Fitting a minibinder to the helices of a phasin

A helical surface rich in glycine, alanine and valine poses an awkward chemical problem. These residues have no side-chain groups for hydrogen bonds, so a partner has to match them largely by shape, while also accommodating the lysines, arginines and glutamates nearby. Such was the site on this target, a phasin family protein from a Latescibacteria bacterium. The structures and outcomes below came from a structural model, and are plausible predictions that were not verified by experiment.

The target sequence, possibly one domain of the protein: MLGVVRRAVLAGIGAGTLVREKVEELIRRGESEQPKFVRDLFARAEEEKKRMEAKVEEAARRALERLQVATKADIEALSKKIDSLARRRGE

The starting minibinder, 86 residues long: MDKSAKEELIVMLLEFQIKLQKLLRALIDDEDFDEELKSIKKMMEKVKSNPKFKEIFKDNPDLKEIFEKFKEVLEMISKDQDILNA

Co-folded model of the target and the binder:
């Protein structure tokens, strides 16, 4: 699930970059019959891209926080083992 | 070359981008995306069945590449959903 989402997001961002280039060419060459509509739609596409990027960043942050909690628990478990071994030796 | 048809295709690709980005946000949030997925698939069939767009793709391989990339993303999502629902 998460791996597919990551690949889909990266591919979607790449495709969107290419679409942007084509939109800019269309308008720059004066080939658009409805340039205001195309610009407005492109602006909406850029807004949705930013929203998607924010969600990806938030999800990555949550995943990193989960790893930090697991790492802390592993360190605490190891610390308790070391303390136990030290008490046996009278250290 | 039909300039109006080229603009129509580019507009369709922008609409794909918007819908796909909404779909991906719903996937990340574990929200229902069935209606958006159906909408994107319907738009894809409209592009595939239009002979004007086939001619534009022949003359504009970069536009064809964009369409193929969107198709690949949609297939990734559809395949994963089928596994989850089975």
């Amino acid at each position: 699930m998460l791996g597919v989402v990551r690949r889909a997001v990266l591919a979607g961002i790449g495709a969107g970059t290419l679409v942007r280039e084509k939109v800019e060419e269309l308008i720059r060459r004066g080939e658009s019959e409805q340039p205001k509509f195309v610009r407005d739609l492109f602006a909406r596409a850029e807004e949705e891209k930013k929203r998607m990027e924010a969600k990806v960043e938030e999800a990555a942050r949550r995943a990193l926080e989960r790893l930090q909690v697991a790492t802390k628990a592993d360190i605490e478990a190891l610390s308790k083992k070391i303390d136990s071994l030290a008490r046996r030796r009278g250290e | 070359m039909d300039k109006s048809a080229k603009e129509e295709l580019i507009v369709m690709l922008l609409e794909f981008q918007i819908k796909l980005q909404k779909l991906l946000r719903a996937l990340i949030d574990d929200e229902d995306f069935d209606e958006e997925l159906k909408s994107i698939k319907k738009m894809m069939e409209k592009v595939k069945s239009n002979p004007k767009f086939k001619e534009i793709f022949k003359d504009n391989p970069d536009l064809k590449e964009i369409f193929e990339k969107f198709k690949e993303v949609l297939e990734m999502i559809s395949k994963d959903q089928d596994i989850l629902n089975a």

The binder met the target with its first and fourth helices. Each mutant was made from the current lead, the best design up to that point, and compared with it.

The first mutation, aspartate 80 to isoleucine in the fourth helix, was predicted to weaken binding. The aspartate had rested against the target's Met1 and Val4, whereas the isoleucine lay against Val4 and Val5, and binder Ile83 picked up Met1. The pairing looked reasonable, but the binder's Ile28, Lys69 and Val73 lost contact with the target's Val5, Ala15 and Ala8, respectively, which may have outweighed it.

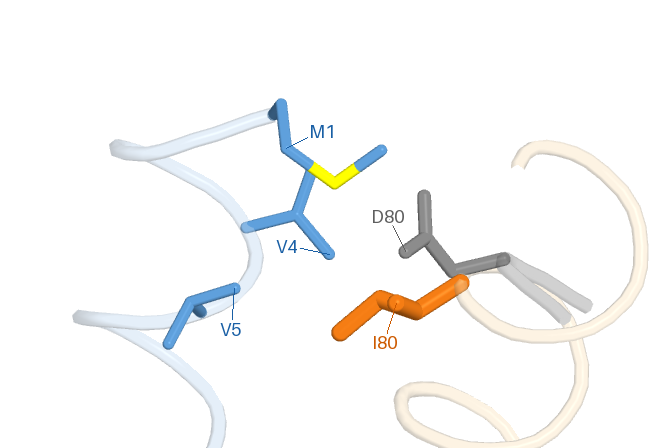
Aspartate 80 to isoleucine, with the old side chain in gray, the new one in orange and the target's Met1, Val4 and Val5 in blue. Only one of the repeated predictions is pictured each time, with dashes for its possible hydrogen bonds; the text goes by what most predictions agree on, which may be fewer bonds.

Isoleucine 28 to valine, in the first helix, scored level with the current lead. The isoleucine had reached the target's Val5, Lys55 and Val56, while valine, one carbon smaller, kept only Lys55. The extra reach apparently mattered little, and the current lead stood.

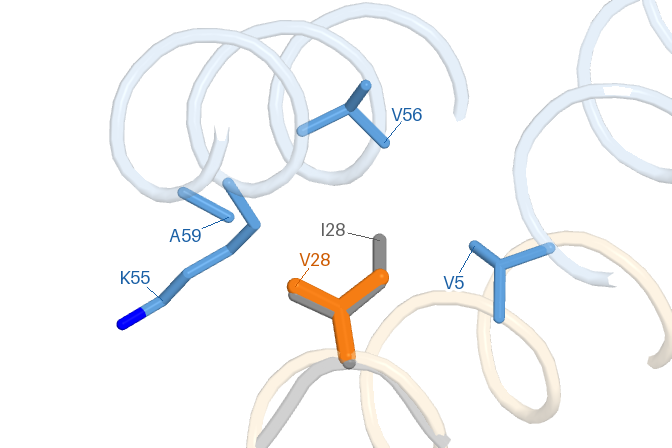
Isoleucine 28 to valine, with target Val5, Lys55, Val56 and Ala59.

Next door, leucine 27 to isoleucine was predicted to be harmless, and was not kept. Moving the branch of the side chain left it only grazing the target's Val5, suggesting that this contact contributed little.

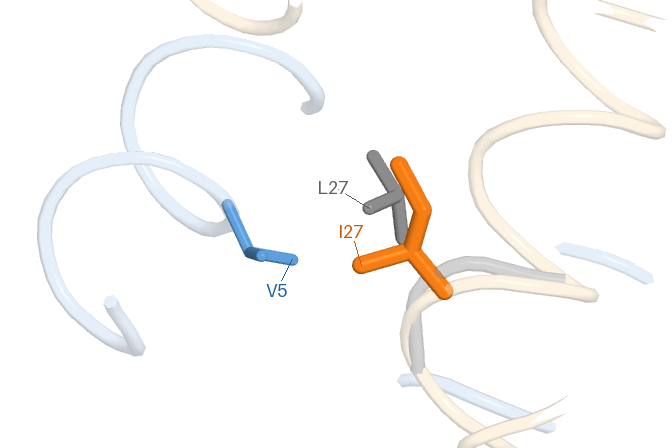
Leucine 27 to isoleucine, beside target Val5.

Glutamine 17 to leucine, midway along the first helix, was predicted to strengthen binding. The glutamine had only brushed the target's Gly16, Val19 and Ala45, but the leucine settled against Gly16, Arg20 and Ala45. Glycine and alanine leave room on a helix surface and offer an amide no side-chain partner, so a hydrocarbon was probably the better filling. The binder's Leu9 and Leu13 also gained contacts, although its Glu7 let go of the target's Leu26 and Ser32. This mutant became the current lead.

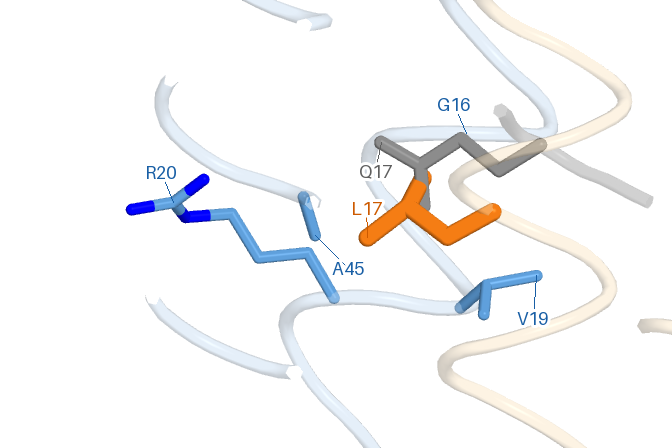
Glutamine 17 to leucine, among target Gly16, Val19, Arg20 and Ala45.

Changing alanine 86 to serine made no real difference to the score, and the alanine stayed. Neither residue, out on the binder's tail, had any lasting contact with the target.

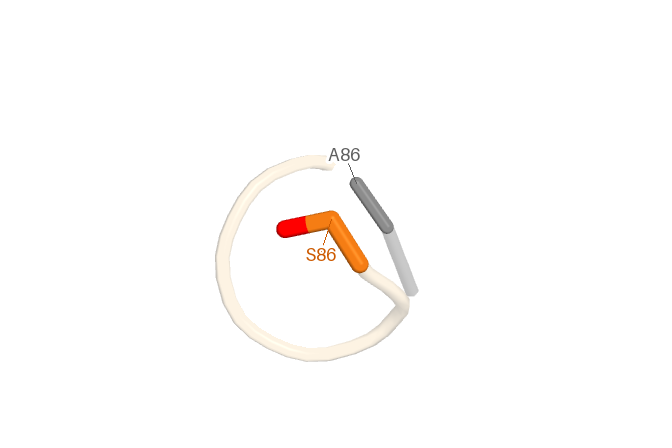
Alanine 86 to serine, with no target residue near enough to draw.

Aspartate 62 to proline was inferior by the score. This aspartate in the fourth helix had formed a salt bridge with the target's Lys22, whereas the proline made no stable contact, and the binder's Leu13 and Asn60 lost that lysine too. The missing charge pair was a likely cause, though proline, which cannot donate a backbone hydrogen bond, may also have disturbed the helix.

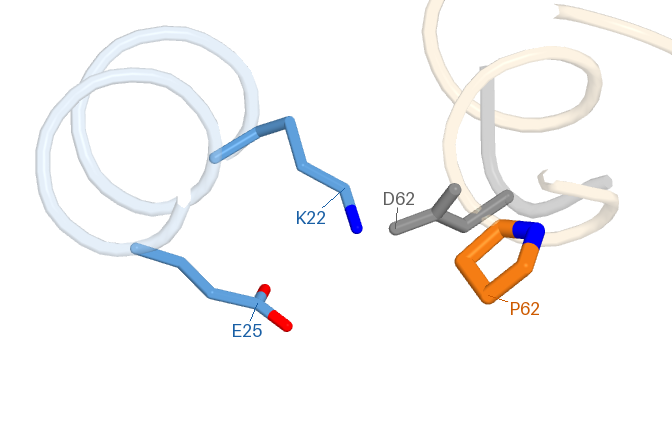
Aspartate 62 to proline, near target Lys22 and Glu25.

With arginine 25 to alanine, in the first helix, predicted binding was about unchanged. The arginine had made a salt bridge with the target's Glu48 and leaned on Arg51 and Lys55, and alanine retained only Lys55. Losing the attraction to Glu48 may have been balanced by relief from the like charge of Arg51. The current lead kept its arginine.

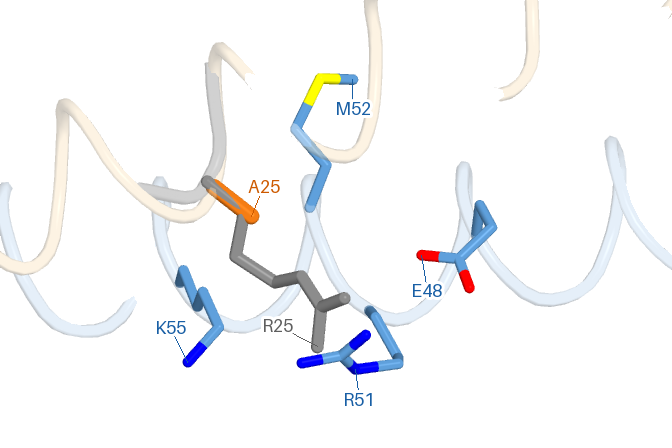
Arginine 25 to alanine, with target Glu48, Arg51, Met52 and Lys55.

Leucine 24 to phenylalanine scored far below the current lead. From the first helix, the leucine had nestled against the target's Gly12, Ile13 and Met52. The mutant could not be placed reliably on the target, so its contacts were unknown. A rigid ring may simply have been too large for the space.

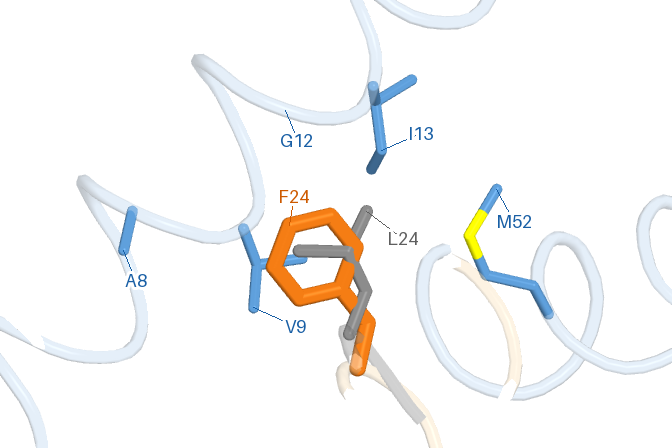
Leucine 24 to phenylalanine, with target Ala8, Val9, Gly12, Ile13 and Met52.

Isoleucine 28 to valine came up again, now alongside Leu17, and was predicted to be harmless. Here both side chains touched the target's Val9, Lys55 and Val56. Either branched residue seemed to serve, and the isoleucine remained.

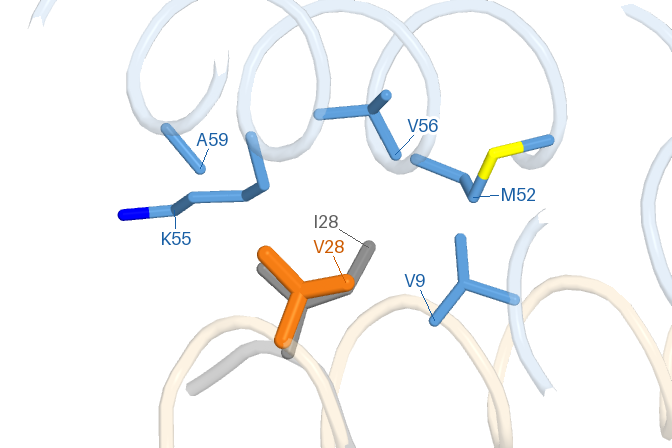
Isoleucine 28 to valine, with target Val9, Met52, Lys55, Val56 and Ala59.

The next mutant combined methionine 1 to glutamate, leucine 14 to methionine, aspartate 29 to valine and isoleucine 66 to arginine, and was predicted to weaken binding greatly. No trustworthy arrangement of the complex emerged. Beforehand, binder Met1 had hardly met the target, but Leu14 had lain against the target's Val23, Leu41 and Phe42. Binder Asp29 had paired with target Lys55, and binder Ile66 had touched target Leu18 and Lys22. Putting an arginine beside that lysine, removing a salt bridge or reshaping a hydrophobic contact could each have hurt, and their effects could not be separated.

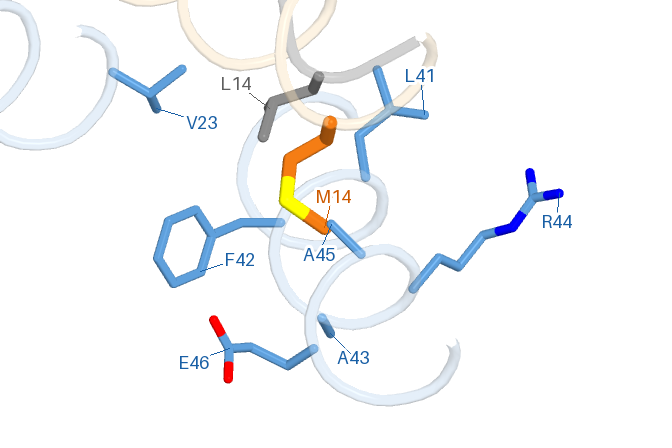
Leucine 14 to methionine, overlaid on the earlier design's pose, with target residues including Val23, Leu41 and Phe42.

Leucine 84 to asparagine, near the end of the fourth helix, tied with the current lead and was set aside. Both residues touched the target's Met1, so this edge of the interface did not seem to require a hydrophobic side chain.

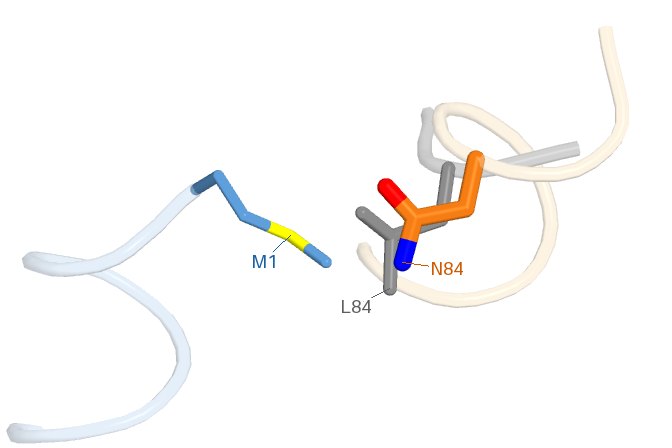
Leucine 84 to asparagine, beside target Met1.

Lysine 6 to valine, leucine 14 to isoleucine, glutamine 21 to phenylalanine and lysine 79 to glutamate arrived together, and the mutant was superior by the score. In the first helix, Phe21 gave up the glutamine's hydrogen bond to the backbone of target Ala45, kept Glu48 and Lys49, and added Gly12 and Met52, spanning two helical stretches of the target. Binder Ile14 held the same partners as the leucine, Val6 lost the lysine's hold on target Leu26, and position 79 stayed out of the interface. Elsewhere, binder Glu7 regained target Leu26 and Ser32, while the binder's Leu9 and Leu13 lost contacts. The ring's wider coverage was an appealing explanation, but no mutant tested it alone. All four mutations were carried forward.

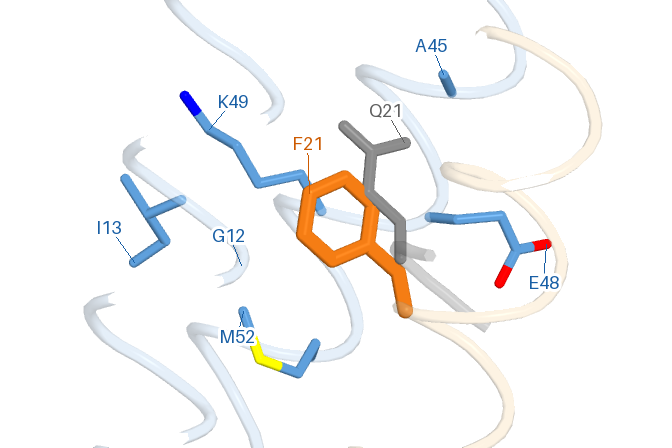
Glutamine 21 to phenylalanine, among target Gly12, Ile13, Ala45, Glu48, Lys49 and Met52.

Another combination, valine 11 to proline, arginine 25 to alanine, lysine 69 to glutamate and methionine 76 to leucine, was predicted to be very harmful. Pro11 still touched the target's Phe37, but Ala25 lacked the salt bridge to target Glu48. In the fourth helix, Glu69 and Leu76 only skimmed the target, where their predecessors had covered Arg7, Ala8, Ala11 and Ala15. Binder Glu7 also lost hydrogen bonds. Since the alanine alone had been tolerated in an earlier lead, a proline inside the first helix and looser packing along the fourth were the likelier causes.

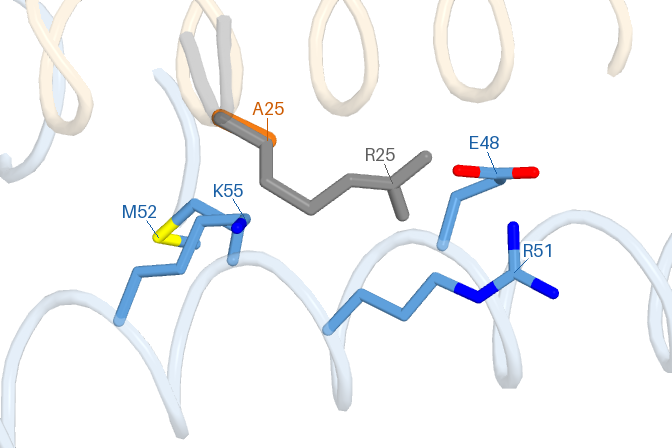
Arginine 25 to alanine, facing target Glu48, Arg51, Met52 and Lys55.

Glutamate 7 to leucine scored below the current lead. Near the start of the first helix, the glutamate had engaged a target loop, hydrogen bonding to Ser32 and the backbone of Glu33 and Gln34 while touching Leu26 and Val38. Leucine rested on Glu33 and Gln34 without those bonds, and the binder's Val11, Ile14 and Leu17 lost contacts further along. The hydrogen bonds appeared to be worth more than any repulsion from target Glu33 cost.

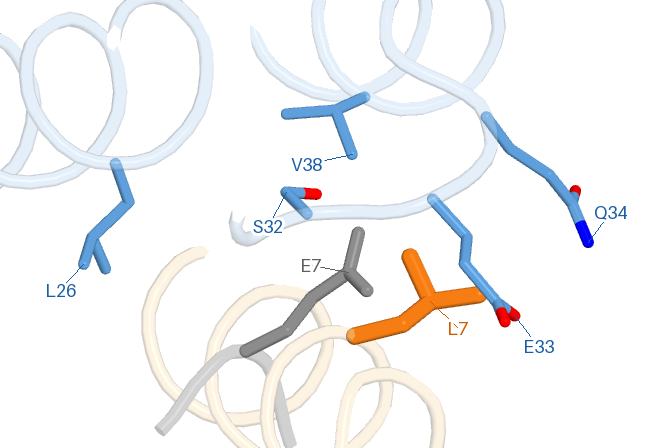
Glutamate 7 to leucine, with target Leu26, Ser32, Glu33, Gln34 and Val38.

Aspartate 29 to glutamate, at the other end of that helix, was predicted to be neither helpful nor harmful, and was not adopted. The longer side chain preserved the salt bridge with the target's Lys55, which was presumably flexible enough to meet either acid.

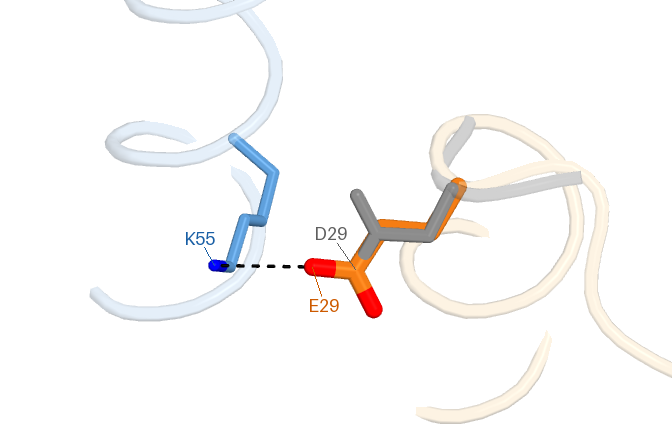
Aspartate 29 to glutamate, beside target Lys55.

Glutamate 7 to tryptophan was predicted to weaken binding. The large ring found hydrophobic company in the target's Val23, Leu26, Pro35 and Val38, but the hydrogen bonds to the loop vanished, and the binder's Ile14, Leu17 and Ile18 lost some packing. As with leucine, nonpolar contact seemed a poor substitute for the glutamate's polar anchoring.

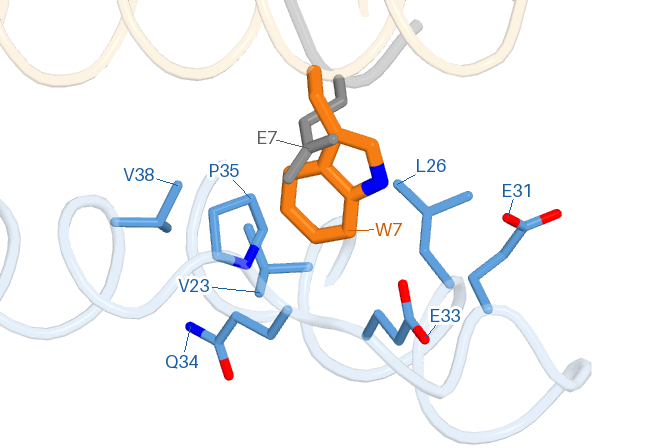
Glutamate 7 to tryptophan, with target residues including Val23, Leu26, Pro35 and Val38.

Aspartate 80 to isoleucine returned, now on the lead carrying Leu17 and Phe21, and scored above it, so the mutation was kept. The aspartate had touched only the target's Val4, while the isoleucine covered Val4 and Val5, and binder Ile83 gained target Met1. The binder's Leu27 and Val73 lost target Val5 and Ala8, respectively. The new contacts matched those seen when this mutation scored below the starting design, so they did not explain the reversal. One possible factor was that binder Lys69 stayed against target Ala15 this time.

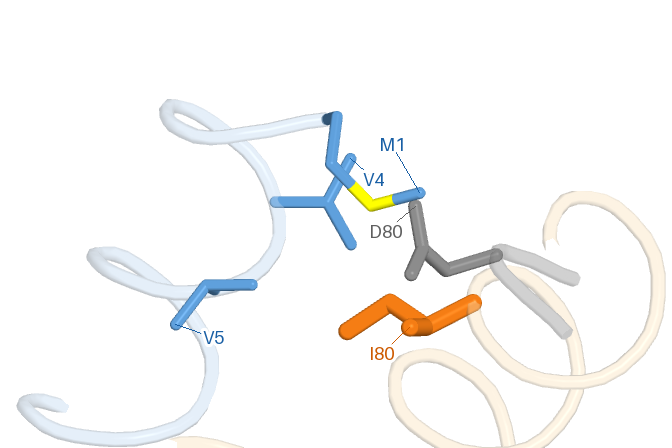
Aspartate 80 to isoleucine, with target Met1, Val4 and Val5.

That mutant was the best design overall, scoring far above the start with a confidently predicted interface. It carried Val6, Ile14, Leu17, Phe21, Glu79 and Ile80 in place of the original residues.

Its sequence: MDKSAVEELIVMLIEFLIKLFKLLRALIDDEDFDEELKSIKKMMEKVKSNPKFKEIFKDNPDLKEIFEKFKEVLEMISEIQDILNA

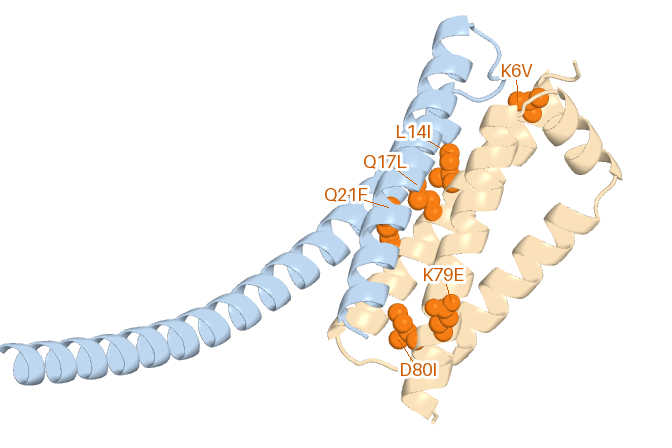
The whole final complex, with the target in pale blue, the binder in pale orange and the side chains that differ from the start as orange spheres.

For this target, the predictions favored a hydrophobic stripe along the binder's first helix, through positions 10, 11, 14, 17, 18, 21, 24 and 28. Leucine was preferred to glutamine at 17, opposite the target's Gly16 and Ala45, and phenylalanine at 21 belonged to a favorable combination, whereas position 24 suited leucine far better than that ring. On the fourth helix, Ile66, Phe70, Val73 and Met76 covered the target's alanine-rich stretch. Isoleucine at 80 helped only in the later background, so a rejected mutation could be worth retrying once the design had changed.

Around that core, the predictions favored glutamate at 7, to hydrogen bond with the target loop from Ser32 to Gln34, and aspartate at 62, opposite target Lys22, although only proline was compared there. Binder positions 25, 27, 28, 29, 84 and 86 tolerated the single mutations tried. The things to avoid, by these predictions, were hydrophobic replacements for Glu7, a bulky ring at 24 and, less certainly, prolines in the two binding helices.